# Editing an antibody Fv against a bacterial TfoX N-terminal domain-containing protein

Target (residues written without a prefix): MIDPDRIARYERLVASNSNFELKGKNMLFTSVNGYMFSQLNKAGELGIRLSKEDGEEFIKTYQSSLFKSYGAVMRGYVVLPDSMLDNTALAAKFLQKSYEFVLSLPPK

Starting Fv (heavy chain H: and light chain L:, each numbered sequentially): VH: QVQLQQSGPELVKPGASVKMSCKASGYTFTSLFMGWVKQRTGQGLEWIGEIYPKYGVTYYNEKFKDKATLTADKSSNTAYMQLSSLTSEDSAVYFCARGRKPGVLYFFYWGQGTTVTVSS VL: DIELTQSPASLSASVGETVTITCRASGNILNNLAWYQQKQGKSPQLLVYKASKLADGVPSRFSGSGSGTQYSLKINSLQPEDFGSYYCQHLYGVPPLTFGGGTKLEIK

Predicted structure:
Amino acid sequence: MIDPDRIARYERLVASNSNFELKGKNMLFTSVNGYMFSQLNKAGELGIRLSKEDGEEFIKTYQSSLFKSYGAVMRGYVVLPDSMLDNTALAAKFLQKSYEFVLSLPPK
Amino acid sequence: QVQLQQSGPELVKPGASVKMSCKASGYTFTSLFMGWVKQRTGQGLEWIGEIYPKYGVTYYNEKFKDKATLTADKSSNTAYMQLSSLTSEDSAVYFCARGRKPGVLYFFYWGQGTTVTVSS
Amino acid sequence: DIELTQSPASLSASVGETVTITCRASGNILNNLAWYQQKQGKSPQLLVYKASKLADGVPSRFSGSGSGTQYSLKINSLQPEDFGSYYCQHLYGVPPLTFGGGTKLEIK
């Protein structure tokens, strides 16, 4: 069972920019142009999609890891650590960076 | 019809506390953020904070963090704001406001306001 | 915190004139801006959200524009009911979701 506080923080984070749209019922996520860019998994972890280079730097800088969903590593996704969820400004910046990366991809 | 019905005016002494209410009707109370706004006479609008009633999670303007406490009662569809250690600076009209759907922070609906007068 | 500088602080105009009110943000708010109208003794009412979207029931003589840090509300062909106070608000990122200082629009 996902911690209600994590669900609330993710919902508030998505609401921080009205260009984002929260989707899903059983698993909450965001997407644009057919690409998902963030997801809250069953373990209550928030995953964000970044470029390969940005993702590798993110993991080093924030002592993060590869994001998993349904037990599988999600290519291009990193875990947004709990310490960053406590810093909503920083979380909002990286969610925006993720959105911009995905928006730069060819539309599906 | 969507309504936010706020409690009546309060006349209070310095140092006291006051608790005001904002009752929602017309749609689901718990799934929408409820914001609170201060307006002193002849002055502009100040954002105080917000509450997400579904989980009881709150976010505050740092200016009001030690002044205001936001709570919600899901069973009565009512949000509350308590102001503590009142001074004349707290004399104002206080509004509750909310969006029209989940994830929307824009204040589509406003309560009528609760006037607080702090006098000795 | 993002600060909003709203100008002018007061404005006198005649019925039928066109006026423009501006709101400058201290950082990019990515069109997460609202405009509200408040008539004396009443609650504010939403006019514009997402910088340029009119709320339901708002006359088309109101329009919002801008991007980045610079936003405007334009009122074409002022009517008697348009006099009152106007406020911008940003809704981007972390609290506080700050209001501008307001513009009092008075009949000449």

Every structure and binding outcome here comes from computation, not measurement.

## H:Tyr59Val + L:Asn32Asp

Would this candidate be predicted to bind more strongly or more weakly than the starting design?

Result: Far more weakly. Originally, H:Tyr59 in CDR-H2 rests against Arg12, while L:Asn32 in CDR-L1 hydrogen-bonds to Asn17 and Ser18. Valine has less reach, and aspartate cannot donate hydrogen bonds as an amide does. No reliable binding geometry emerges, and either edit could be responsible.

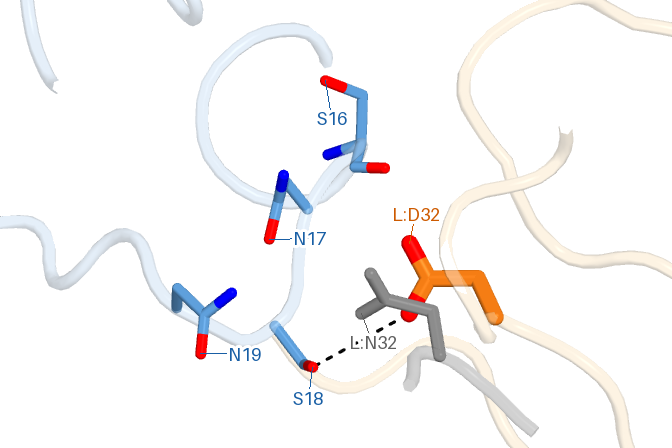
L:Asn32Asp beside Ser16, Asn17, Ser18 and Asn19, with the old side chain gray, the new one orange and target residues blue. Dashes in these pictures mark polar contacts in a single prediction; the text follows the consensus of the predictions, so the two can differ.

## H:Tyr52Gln

Is it true that this candidate is predicted to bind more poorly than the best design so far?

Result: No, predicted binding is stronger, and the edit is kept. In CDR-H2, tyrosine touches Ala8 and hydrogen-bonds to Glu11. Glutamine still touches Ala8 and now bonds to its backbone. H:Tyr55 takes over the Glu11 bond, and H:Phe33 gains contact with Ala15. The slimmer side chain may let its neighbours settle against the helix.

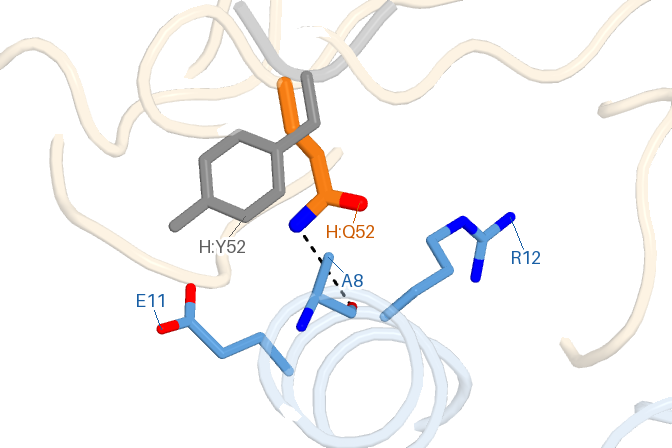
H:Tyr52Gln with Ala8, Glu11 and Arg12.

## H:Phe33Glu + H:Tyr59Leu

With these edits, is binding predicted to drop?

Result: Yes, steeply. Both original rings lie against Arg12, and H:Phe33 in CDR-H1 also meets Ala15. Glutamate could in principle pair with arginine, but the candidate has no dependable modelled placement. Arg12 may favor aromatic neighbours, though neither edit is tested alone.

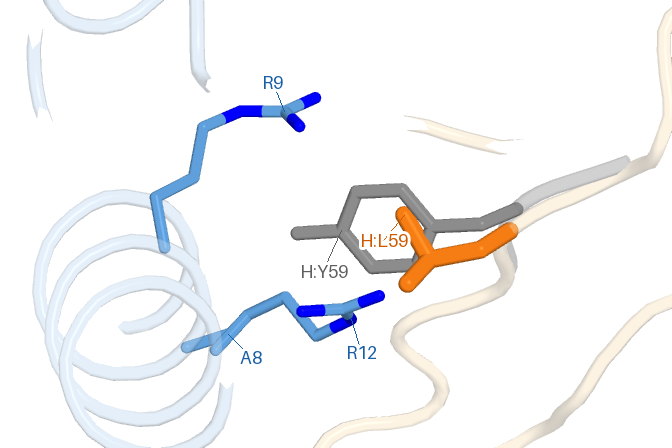
H:Tyr59Leu near Ala8, Arg9 and Arg12, with the variant laid onto the earlier design's pose.

## H:Tyr55Leu + L:Leu30Phe

Where does this candidate stand against the best design so far?

Result: Behind it in predicted binding. H:Tyr55 in CDR-H2 covers Pro4, Ile7, Ala8 and Glu11. Leucine reaches only Pro4 and has no hydroxyl to bond with Glu11. The H:Gln52 bond to Ala8 also disappears. In CDR-L1, L:Phe30 keeps the contact with Gln96 and adds a backbone bond to Asn19, so the heavy-chain edit is the likelier cause.

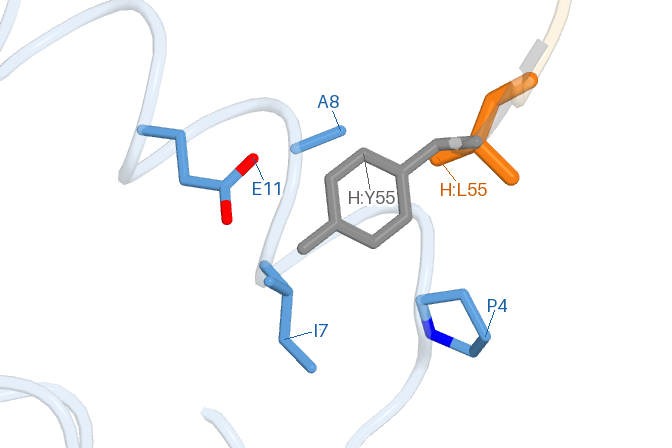
H:Tyr55Leu with Pro4, Ile7, Ala8 and Glu11.

## L:Asn32Ser + L:Tyr92Phe

How do these edits change predicted affinity?

Result: They lower it greatly. The shorter L:Ser32 only grazes Asn17 and Ser18, where asparagine makes hydrogen bonds. In CDR-L3, L:Phe92 lacks tyrosine's hydroxyl and loses its firm contact with Asn17. Both edits loosen the hold on the same target loop, so their effects cannot be separated here.

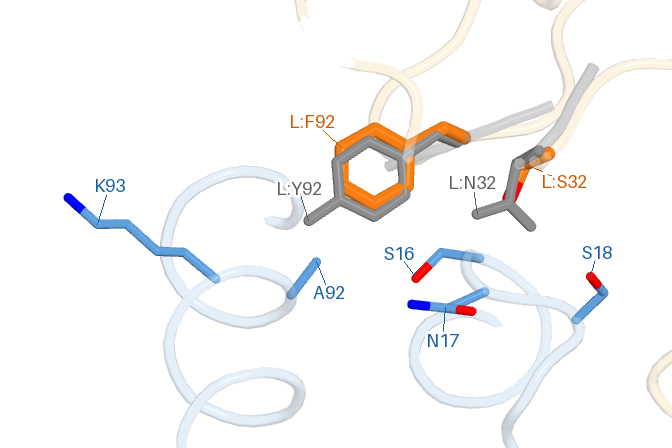
L:Asn32Ser + L:Tyr92Phe with Ser16, Asn17, Ser18, Ala92 and Lys93.

## H:Glu50Val + L:Gly93Ser

What do these edits mean for binding?

Result: Predicted binding is much reduced. H:Glu50 in CDR-H2 forms a salt bridge with Arg12, which valine cannot do. L:Gly93 in CDR-L3 bonds backbone to backbone with Ser16, a close approach that a side chain might disturb. Both explanations are plausible, but the modelled complex is too uncertain to distinguish them.

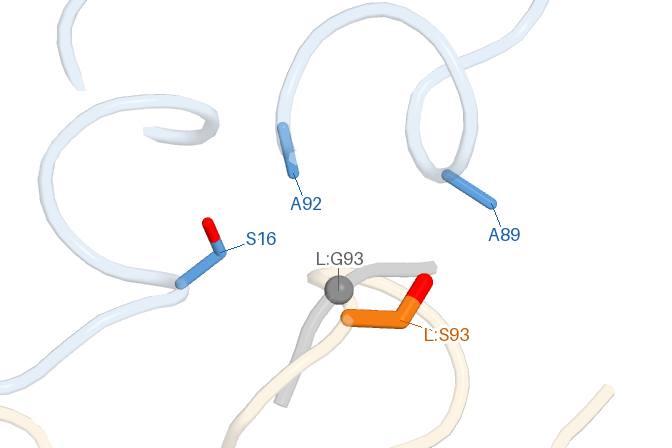
L:Gly93Ser with Ser16, Ala89 and Ala92.

## L:Leu91Thr + L:Val94Gly

Would this pair make a stronger or a weaker candidate?

Result: Stronger, by prediction, and both CDR-L3 edits are carried forward. L:91 hardly meets the target before or after, and glycine gives up valine's packing against Thr88 and Ala89. Elsewhere, L:Tyr92 gains Ala92, the L:Leu30 backbone bonds to Asn19, and H:Leu105 gains Arg12 as L:Pro95 loses it. Smaller residues may let the loop reseat, though neither edit can be credited individually.

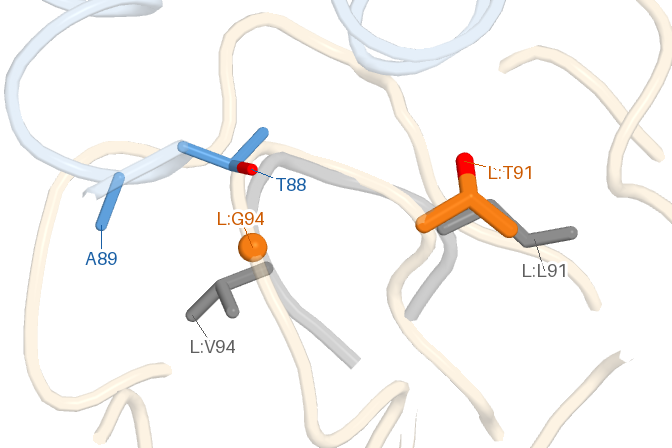
L:Leu91Thr + L:Val94Gly with Thr88 and Ala89.

## H:Val57Ser + L:Asn32Ser

Is this candidate expected to bind more poorly than the best design so far?

Result: Yes, predicted binding is far poorer. H:Val57 in CDR-H2 gives Ala8 a nonpolar partner, whereas the small, polar serine scarcely reaches it. L:Ser32 again fails to make asparagine's bonds to Asn17 and Ser18. With two contact points weakened, the share of each is unclear.

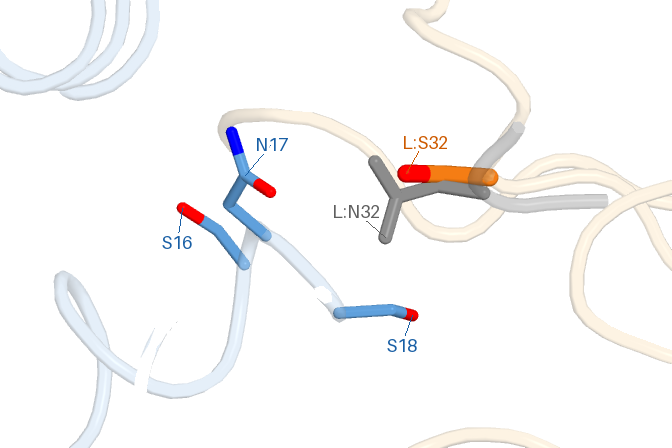
L:Asn32Ser with Ser16, Asn17 and Ser18.

## L:Asn32Ser

If this edit is made alone, is binding predicted to drop?

Result: Yes, sharply. Serine now keeps the hydrogen bonds to Ser18, but loses both the bond and the packing with Asn17. H:Tyr55 also lets go of Glu11. Asparagine's longer amide seems necessary to bridge both loop residues, and this edit could account for much of the loss in the earlier pairs containing it.

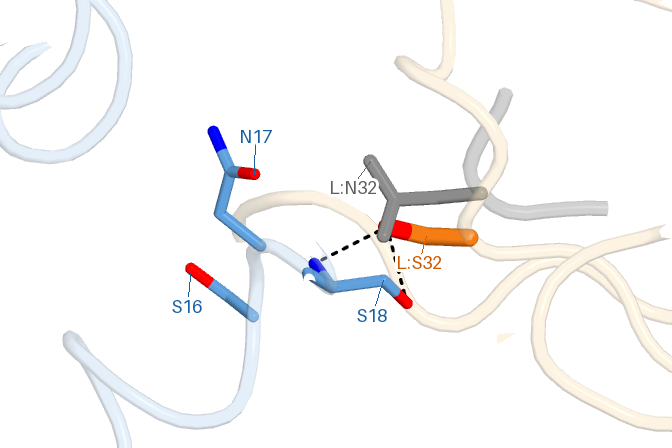
L:Asn32Ser alongside Ser16, Asn17 and Ser18.

## L:Leu30Gly + L:Leu97Ile

Where does this candidate stand relative to the best design so far?

Result: Far behind in predicted binding. Glycine keeps the backbone bond to Asn19 but has no side chain to lay against Gln96. L:97 in CDR-L3 only brushes Arg12 as either residue. The contacts of L:Tyr92 with Ala92 and H:Tyr55 with Glu11 also go. Lost bulk at L:30 is a plausible cause, although it is not isolated.

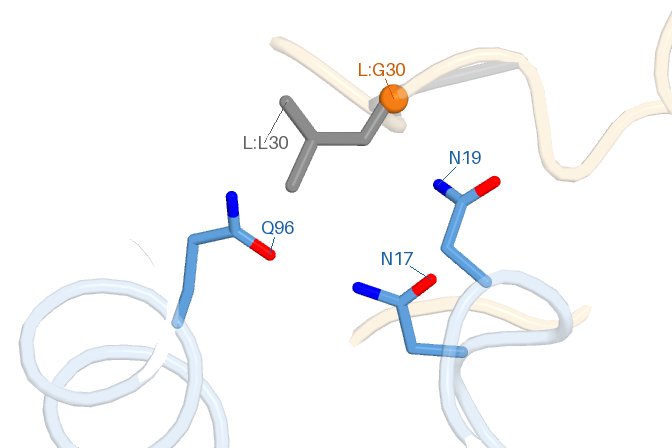
L:Leu30Gly with Asn17, Asn19 and Gln96.

## H:Tyr106Pro

How does this edit change affinity for the target?

Result: It is predicted to lower it substantially. H:Tyr106 in CDR-H3 lies against Ser18 and hydrogen-bonds to it, while proline makes no lasting target contact. The bonds from H:Tyr55 to Glu11 and L:Leu30 to Asn19 vanish too. Proline lacks tyrosine's reach and hydroxyl, and its rigid backbone may also reshape the loop.

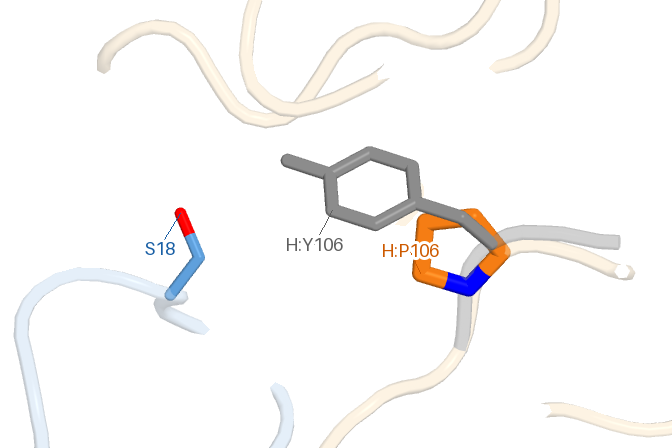
H:Tyr106Pro with Ser18.

## H:Val57Phe

What is the binding consequence of this edit?

Result: Reduced binding is predicted. Phenylalanine extends valine's contact with Ala8 to Arg9 and Arg12, and H:Tyr59 gains a hydrogen bond to Thr88. However, H:Tyr55 loses Glu11 and H:Leu105 loses Arg12. The larger ring may shift the helix away from these partners, so touching more residues need not mean a better fit.

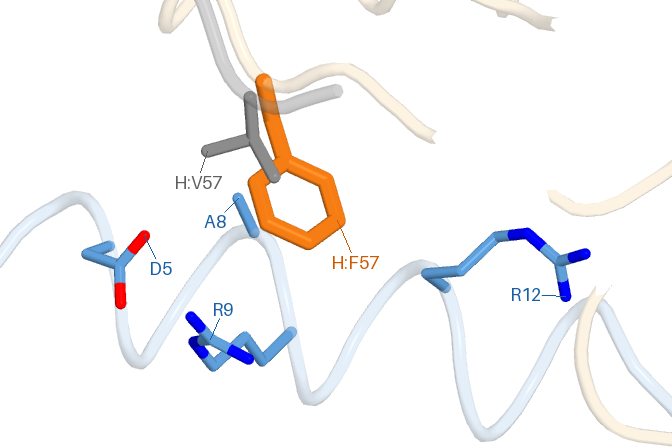
H:Val57Phe with Asp5, Ala8, Arg9 and Arg12.

## H:Gly103Val + L:Tyr92Asn

Would this candidate be a stronger or a weaker binder?

Result: Much weaker, the prediction suggests. H:Gly103 in CDR-H3 sits at the fringe of Ala15, and L:Tyr92 spans Asn17 and Ala92. Valine could restrict the heavy-chain loop, while asparagine lacks tyrosine's broad surface. No trustworthy bound arrangement is found, so both ideas remain conjecture.

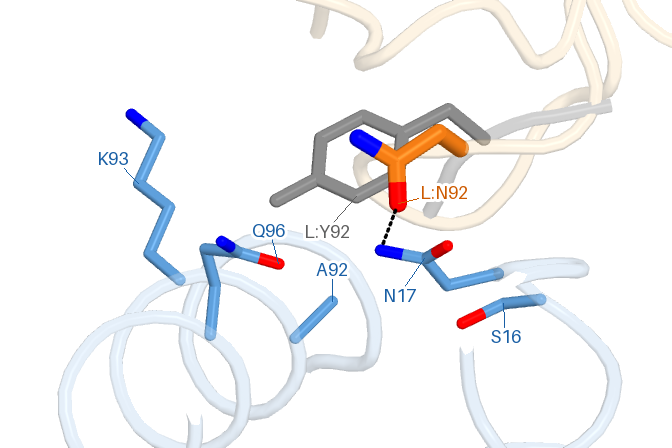
L:Tyr92Asn with Ser16, Asn17, Ala92, Lys93 and Gln96.

## H:Arg100Asp + L:Leu30Tyr

Is it true that this candidate is predicted to bind more poorly than the best design so far?

Result: No, it is predicted to bind more strongly, and both edits stay. H:100 in CDR-H3 reverses charge but has no stable target contact in either form. L:Tyr30 keeps leucine's contact with Gln96 and its backbone bond to Asn19, while L:Tyr92 gains a hydrogen bond to the Ala92 backbone. That bond may help, but the contacts do not reveal which edit matters.

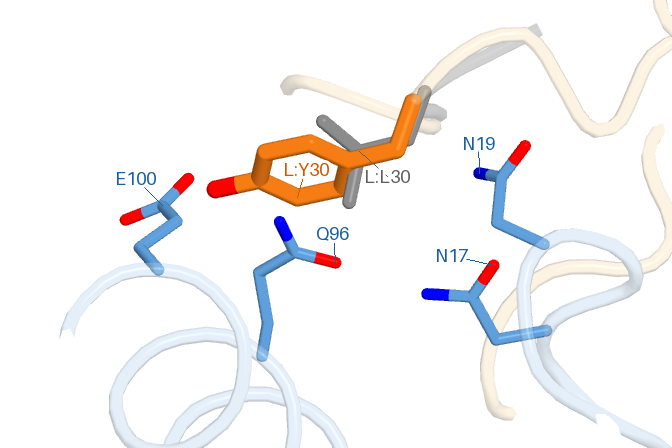
L:Leu30Tyr with Asn17, Asn19, Gln96 and Glu100.

## H:Leu105Trp + L:Pro95Leu

Suppose these edits are introduced. Is binding predicted to drop?

Result: Yes, by a wide margin. Tryptophan in CDR-H3 retains leucine's contacts with Arg12 and Ala15, and L:Leu95 in CDR-L3 presses on Arg12, which proline only skims. Yet H:Phe33 loses both Arg12 and Ala15, and H:Gln52 loses its bond to Ala8. The added bulk may crowd out established partners, though either edit could be the cause.

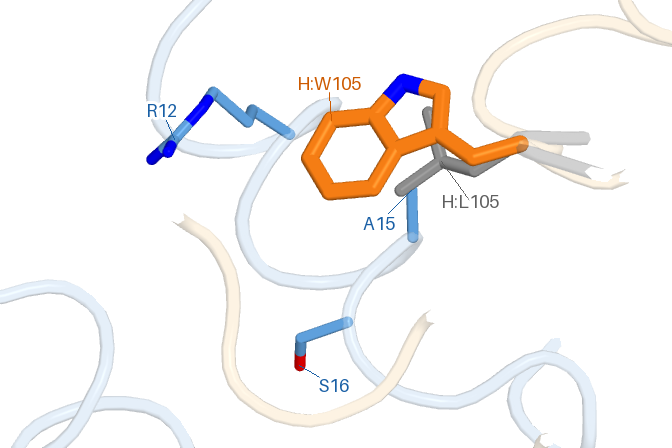
H:Leu105Trp with Arg12, Ala15 and Ser16.

## The resulting design

The best design overall carries H:Tyr52Gln + H:Arg100Asp + L:Leu30Tyr + L:Leu91Thr + L:Val94Gly. It is predicted to bind far better than the starting design, with a confidently modelled interface.

Final sequence: VH: QVQLQQSGPELVKPGASVKMSCKASGYTFTSLFMGWVKQRTGQGLEWIGEIQPKYGVTYYNEKFKDKATLTADKSSNTAYMQLSSLTSEDSAVYFCARGDKPGVLYFFYWGQGTTVTVSS VL: DIELTQSPASLSASVGETVTITCRASGNIYNNLAWYQQKQGKSPQLLVYKASKLADGVPSRFSGSGSGTQYSLKINSLQPEDFGSYYCQHTYGGPPLTFGGGTKLEIK

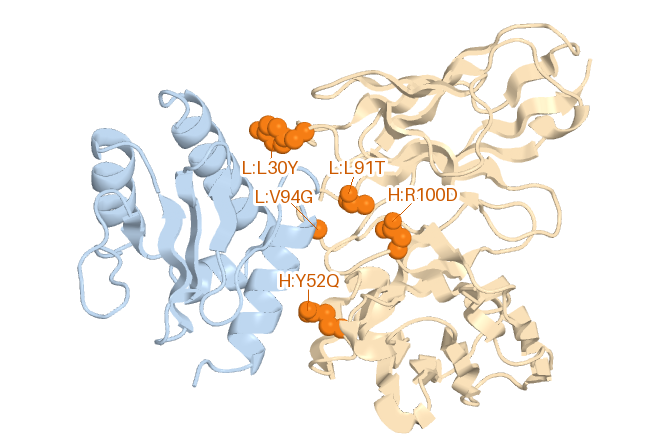
The whole final complex, with the target pale blue, the binder pale orange and side chains that differ from the start as orange spheres.

## What this target wants from a binder

Along the helix from Pro4 to Ser16, the predictions favor glutamine at H:52 to bond with the Ala8 backbone, tyrosine at H:55 to reach Glu11, and a compact nonpolar residue at H:57. Around Arg12, the favored design keeps an acid at H:50, aromatic rings at H:33 and H:59, and leucine at H:105, although these were only changed in pairs.

At the Asn17 to Asn19 loop, the predictions favor hydrogen-bonding side chains with enough reach, most clearly L:Asn32 and H:Tyr106, with L:Lys50 also bonding to Ser18. L:Tyr92 links this loop to Ala92, a large residue at L:30 covers Gln96, and L:Gly93 bonds through its backbone to Arg12 and Ser16. Smaller residues at L:91 and L:94 are favored together.

The predictions argue against shortening L:Asn32, placing proline at H:106, stripping the rings or the acid from around Arg12, and adding bulk beside that arginine at the expense of existing contacts.